The target was a lipocalin-like domain-containing protein from Zobellia.

Target sequence: MTFGGTISANVLNDGVEKGNVVKPSESELLGSWEYSAENAPDKYKLGALSIFQENGENNVFVQLDEREILGEKVNLVGNTINFEVTLEGIAFTVKLTAKGEALTGTYTSADGTFEIKGARVKIM

Starting minibinder: SNFLEYMIFFIKLNALYRMYKEGKISIKELRRKLKKVMEKRGVGFDDLEEEIKKLEKLIKEAKDAGYKAREKWFRRVFKNMKKLYEEIKKEEAQ

Predicted starting complex, target first:
Amino acid sequence: MTFGGTISANVLNDGVEKGNVVKPSESELLGSWEYSAENAPDKYKLGALSIFQENGENNVFVQLDEREILGEKVNLVGNTINFEVTLEGIAFTVKLTAKGEALTGTYTSADGTFEIKGARVKIM
Amino acid sequence: SNFLEYMIFFIKLNALYRMYKEGKISIKELRRKLKKVMEKRGVGFDDLEEEIKKLEKLIKEAKDAGYKAREKWFRRVFKNMKKLYEEIKKEEAQ
């Protein structure tokens, strides 16, 4: 079973605009991030996030050692982003806020709400 | 940004390779879809090997900067992209 957020070539290779188009502002969330989630299972404790705009839509990819997961229901307002990820059939709601080089927030499932922390990645 | 654009490019390529390896698309479908992703980036098949080699630099930069998750992801993607390139070369030789 593939993860629900896995990128399909058709979704990303399509030049057609779809869904809600969010007018861009220069959000601090846009870019690449390293995150940690101390309460997550080991394979999800550390990862990377890529937050970007494509065709006027906001996108989030969670990048792990062995997979990437497409964020769904992405809503970016100011420096706060909300999205869902599905891992092994379980949906998690994620809320992240950027302030300068720092990223903070939570993920929530039926088991509760837990912290996520992160830092901006700069690779030139 | 240039870095983020490379991230997006390789996320798309890696997803296509995975679909192919899982039997969800054929080699012909892989090539067709790959071409569209590459054209959107302005990259031709003649340029693909050089684009893949750029991952080696990104791996080193991520390692040197201590971006552990990013380094591991780049290493996995680099391994997959070398295999993707070889598959495409084999198909073209036919």

All structures and outcomes here were predicted rather than measured, and real binding may differ.

The first round made the substitution Y67S, and it came out far behind the starting design in the prediction. From a binder loop, Tyr67 had rested against the target's Glu34, Val121 and Ile123 and hydrogen-bonded to the backbone of its Lys122. With serine, the binder could not be placed reliably. Serine keeps a hydroxyl, so the missing ingredients were probably the ring's surface and reach.

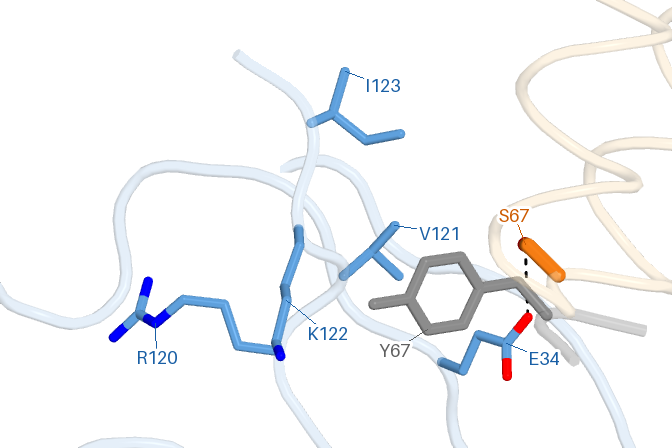
Y67S is shown with the old side chain in gray, the new in orange, and target residues Glu34, Val121, Lys122 and Ile123 in blue. Only one of the repeated predictions is pictured each time, with dashes for its possible hydrogen bonds; a bond that most other predictions lack is treated as absent in the text.

Round two put leucine at the same position, Y67L, and ranked worse than the start, though less severely. The binding pose was again uncertain. Leucine may recover some hydrophobic surface, but it has neither tyrosine's flat ring nor its hydroxyl.

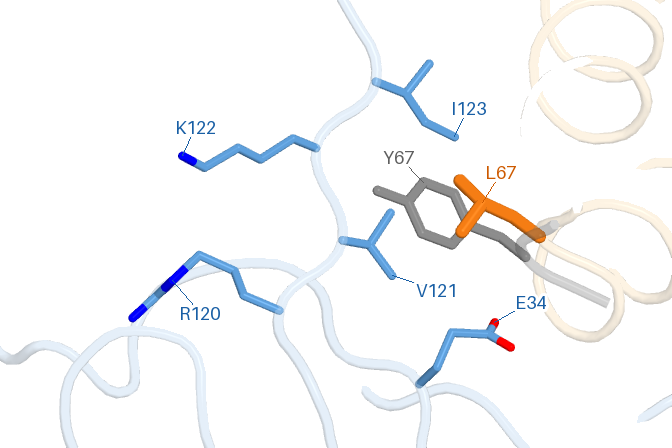
Y67L is laid onto the earlier pose, beside target residues Glu34, Val121, Lys122 and Ile123.

With W73G, in the binder's fourth helix, computed binding went down sharply. Trp73 had lain against the target's Gln63 and hydrogen-bonded to its Glu68, and no dependable pose emerged without it. Glycine offers neither interaction and also tends to loosen helices, so either effect could have contributed.

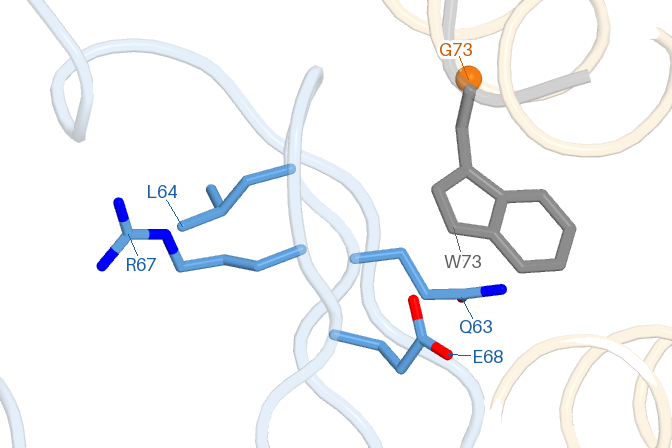
W73G is overlaid on the earlier pose near target residues Gln63 and Glu68.

Next came A69E, near the start of that helix, which ranked far worse. The binder's Ala69 had sat against the target's Gly47 while its backbone hydrogen-bonded to the target's Glu34. The variant had no clear placement, but a longer, acidic side chain could plausibly crowd this spot and repel Glu34.

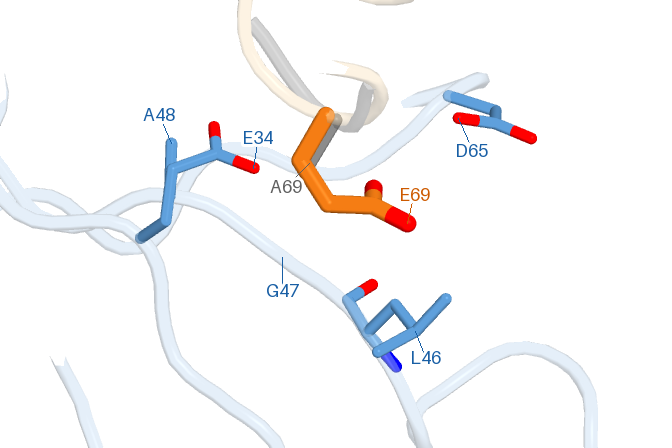
A69E is placed on the earlier pose among target residues Glu34, Leu46, Gly47 and Asp65.

Round five moved to the first helix with R18E and finished far behind in the prediction. The binder's Arg18 had only grazed the target's Thr6, Glu66, Arg67 and Glu68, yet the variant lacked a trustworthy pose. Two of those neighbours are acidic, which suggests that an added negative charge was unwelcome even where contact was light.

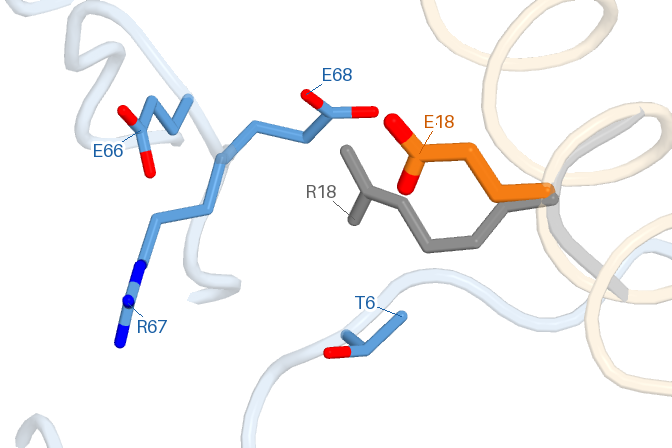
R18E appears on the earlier pose with target residues Thr6, Glu66, Arg67 and Glu68.

Computed binding also dropped steeply with K72E, in the fourth helix. The binder's Lys72 had formed a salt bridge with the target's Asp65. The variant's position was unresolved, but reversing the charge would be expected to turn that attraction into repulsion.

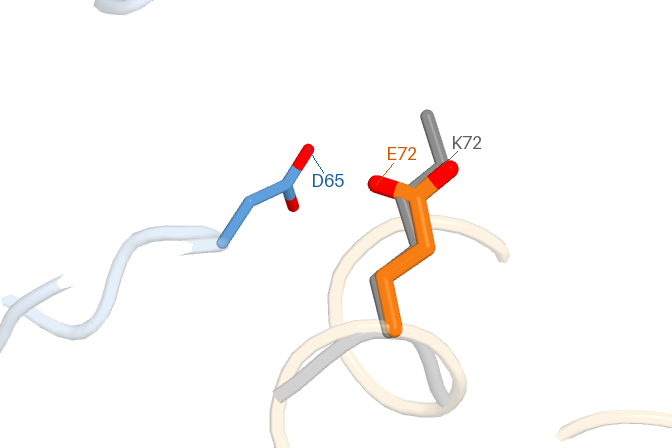
K72E is laid onto the earlier pose opposite the target's Asp65.

The seventh round, V37L in the second helix, ranked worse. The binder's Val37 had made no consistent contact with the target, and the leucine variant could not be placed with confidence. The contacts did not explain this result.

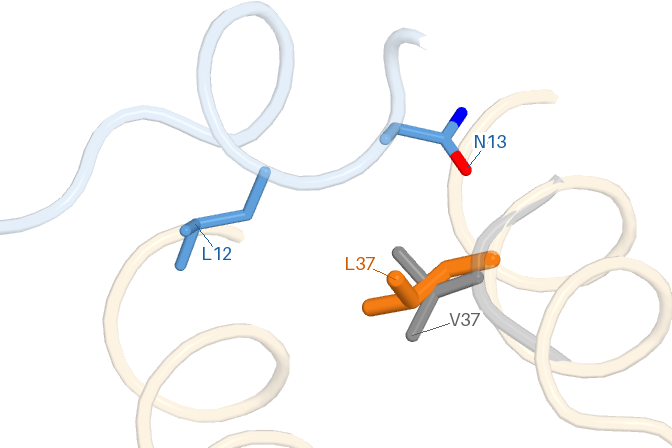
V37L is overlaid on the earlier pose with target residues Leu12 and Asn13.

Methionine at that position, V37M, came out far behind in the prediction, also without a reliable pose. Both replacements are larger than valine and might have disturbed the packing of the binder's own helices, although that remained a guess.

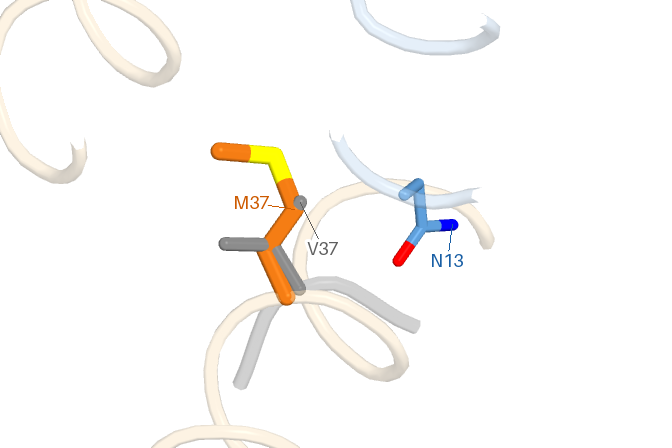
V37M is shown on the earlier pose with the target's Asn13.

Round nine tried A69R, and computed binding went down, leaving the starting sequence as the working design. Alanine's fit against the target's Gly47 gave way to an uncertain pose. Since either charge had now fared worse here, size seemed a likelier common cause than charge alone.

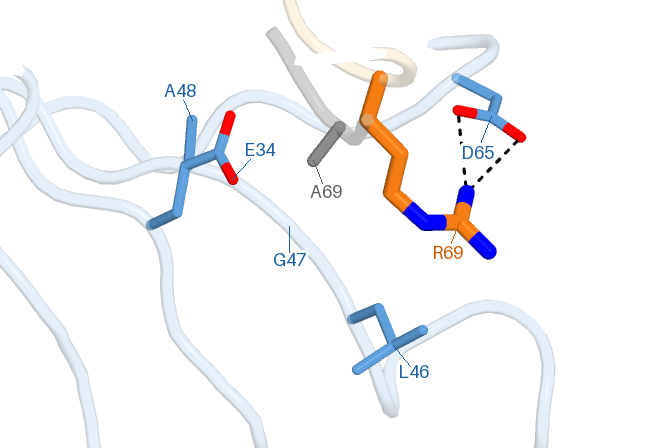
A69R is shown with target residues Glu34, Leu46, Gly47 and Asp65.

The substitution A15I, in the first helix, ranked far better and became the working design. The binder's Ala15 had made no lasting target contact, whereas Ile15 reached the target's Phe3 and Phe61. Along the same helix, Ile11, Asn14 and Arg18 gained packing against the target's Gln63, Glu68 and Arg67, respectively. A branched hydrophobic side chain suits aromatic neighbours, and it probably filled a gap and helped seat the whole helix.

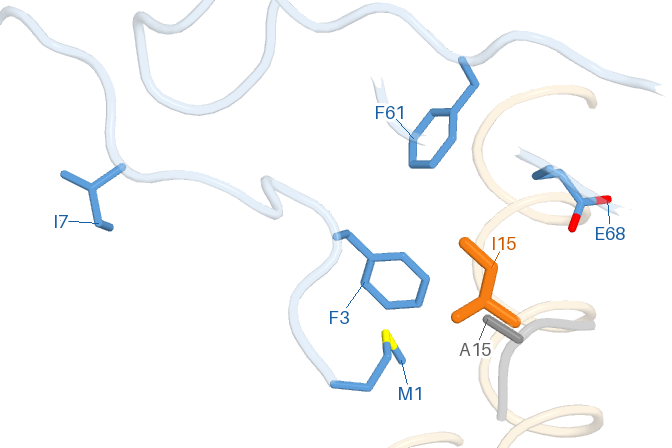
A15I is shown with target residues including Phe3, Ile7 and Phe61.

On that background, K68H left computed binding about where it was. At the start of the binder's fourth helix, lysine and histidine both hydrogen-bonded to the target's Glu34 through the backbone. Such a bond needs no particular side chain, which may explain the tolerance. The working design kept Lys68.

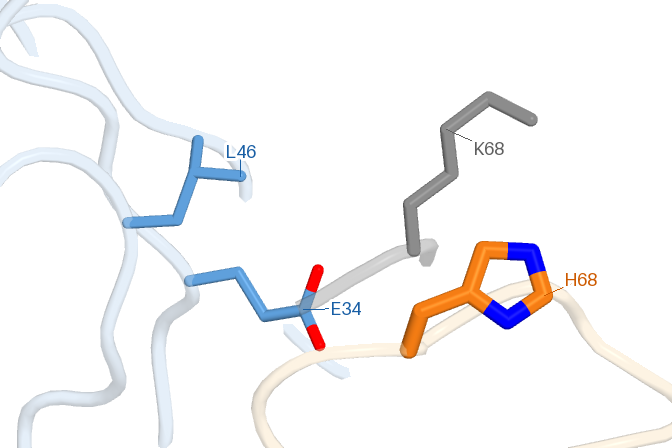
K68H appears beside target residues Glu34 and Leu46.

Round twelve, A69L, came out behind the working design in the prediction. Leucine touched the target's Glu34, Leu46 and Gly47, as alanine did in that design, but the backbone hydrogen bonds from binder positions 68 and 69 to Glu34 were gone. The binder's Asn14 and Trp73 also lost packing against the target's Glu68 and Gln63, respectively. Acidic, basic and hydrophobic replacements had all ranked below alanine, suggesting that extra bulk held the backbone away from the target.

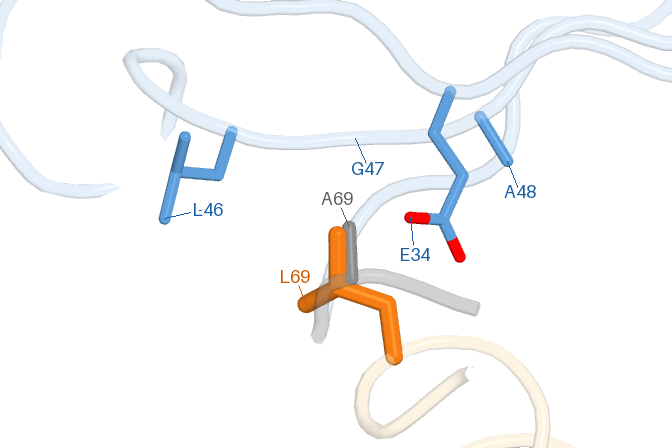
A69L is shown against target residues Glu34, Leu46, Gly47 and Ala48.

One position along, R70K ranked about the same and was not kept. The binder's Arg70 had hydrogen-bonded to the target's Ser32, Gln63 and Leu49 backbone, and through its own backbone to Glu34. Lysine retained all but the Leu49 bond and added packing against the target's Glu34, Ala48 and Val121. Elsewhere, the binder's Arg18 lost a salt bridge with the target's Glu68. The gains and losses may have cancelled.

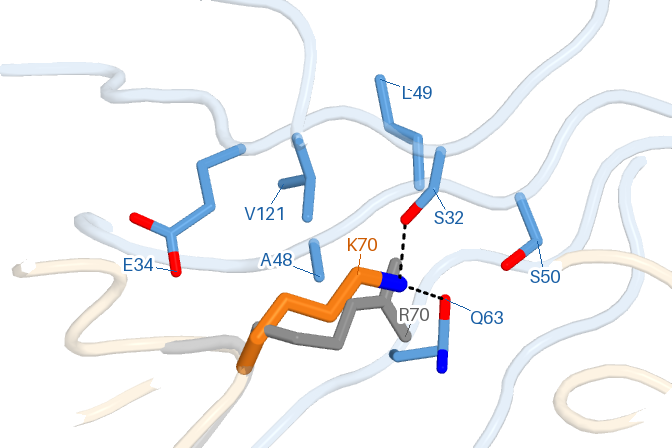
R70K appears among target residues Ser32, Glu34, Ala48, Leu49, Gln63 and Val121.

With R70F, computed binding went up, and the substitution joined A15I in the working design. Phenylalanine gave up arginine's side-chain hydrogen bonds, kept the backbone bond to the target's Glu34, and settled against its Ser32, Glu34, Ala48 and Val121. The binder's Leu4 also gained contact with the target's Ser50. Lysine had reached much of this patch without a net benefit, so a broad, rigid ring probably covered these strands better than a flexible, charged chain.

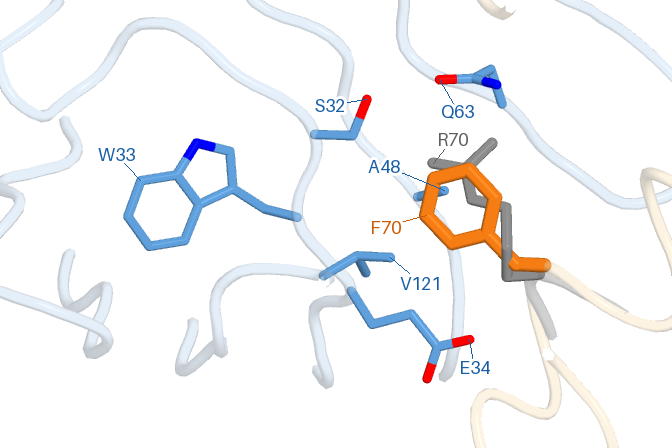
R70F is shown with the old binder laid onto the new pose, near target residues Ser32, Glu34, Ala48 and Val121.

Round fifteen made M7T in the first helix, which came out ahead in the prediction and was carried forward. The binder's Met7 had only brushed the target's Ser32, Ser50 and Gln63, and threonine stayed in light contact with the last two. The larger change lay at the binder's N-terminus, where Ser1 packed against the target's Met124, and Asn2 and Phe3 formed backbone-to-backbone hydrogen bonds with it. The binder's Leu4 meanwhile lost contact with the target's Phe52. The benefit was probably indirect, with a shorter side chain letting the helix sit differently.

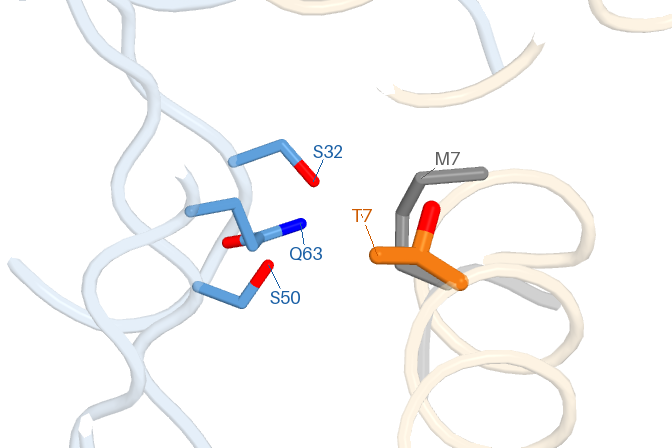
M7T is shown near target residues Ser32, Ser50 and Gln63.

R18H then finished roughly level with the working design. By this stage, the binder's Arg18 hydrogen-bonded to the backbone of the target's Glu66, leaned on its Arg67 and formed a salt bridge with its Glu68. Histidine kept only Arg67, adding a hydrogen bond to it. The binder's Glu22 gained a salt bridge to that same arginine, and its Ala69 reached the target's Ala48, while its Leu4, Ile11 and Trp73 lost some packing. These exchanges apparently balanced, suggesting that avoiding a negative charge here mattered more than having a positive one. Arg18 stayed.

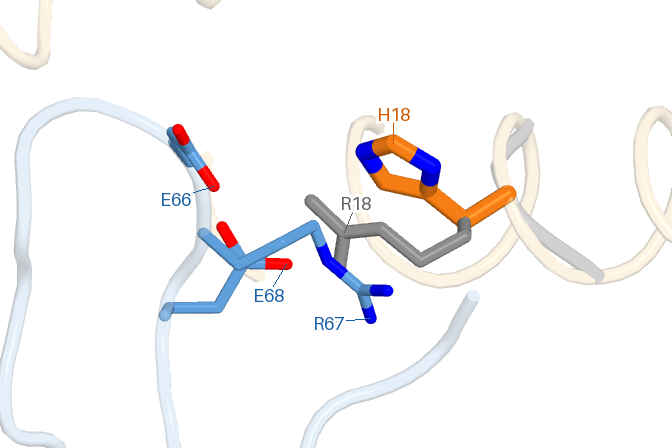
R18H is shown with the old binder laid onto the new pose, beside target residues Glu66, Arg67 and Glu68.

Round seventeen, Y85K in the fourth helix, made little difference to the ranking and was not adopted. Neither side chain kept steady contact with the target, consistent with a position outside the interface.

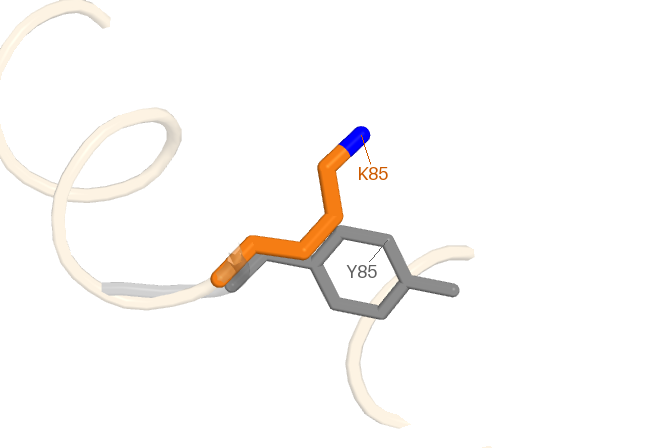
Y85K is shown with no target residue close enough to be drawn.

The best design overall carried A15I, R70F and M7T. It ranked far better than the start, and its interface was predicted with confidence.

Final sequence: SNFLEYTIFFIKLNILYRMYKEGKISIKELRRKLKKVMEKRGVGFDDLEEEIKKLEKLIKEAKDAGYKAFEKWFRRVFKNMKKLYEEIKKEEAQ

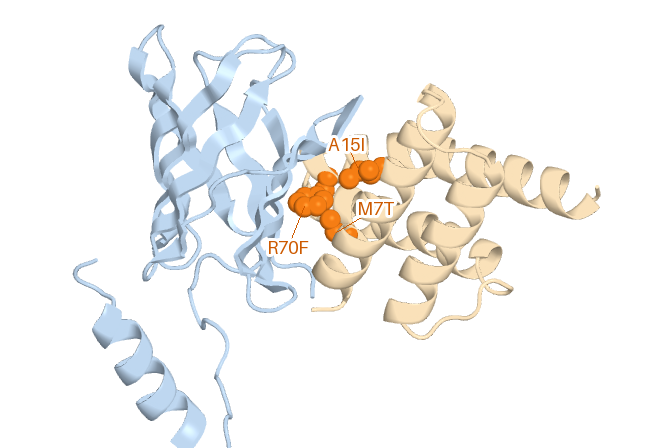
The whole final complex shows the target in pale blue, the binder in pale orange, and side chains that differ from the start as orange spheres.

Taken together, the predictions favored a binder that covered the target's strands with hydrophobic and aromatic side chains: Ile15 against the target's Phe61, Phe70 over its Ala48 and Val121, and Trp73 beside its Gln63 and Glu68. In the binder's loop, they favored Tyr67, whose ring and hydroxyl met the target's stretch from Val121 to Ile123. The binder's Phe3, Leu4, Ile8 and Ile11 added packing, though none was varied.

The predictions also favored small side chains where backbone hydrogen bonds seemed to depend on them. Alanine suited binder position 69, within the run from 68 to 70 that bonded to the target's Glu34, and threonine at position 7 came with new N-terminal bonds to the target's Met124. What they disfavored in the binder was losing the rings at 67 or 73, adding bulk at 69 or 37, and placing glutamate at 18, 69 or 72, close to the target's own acidic residues.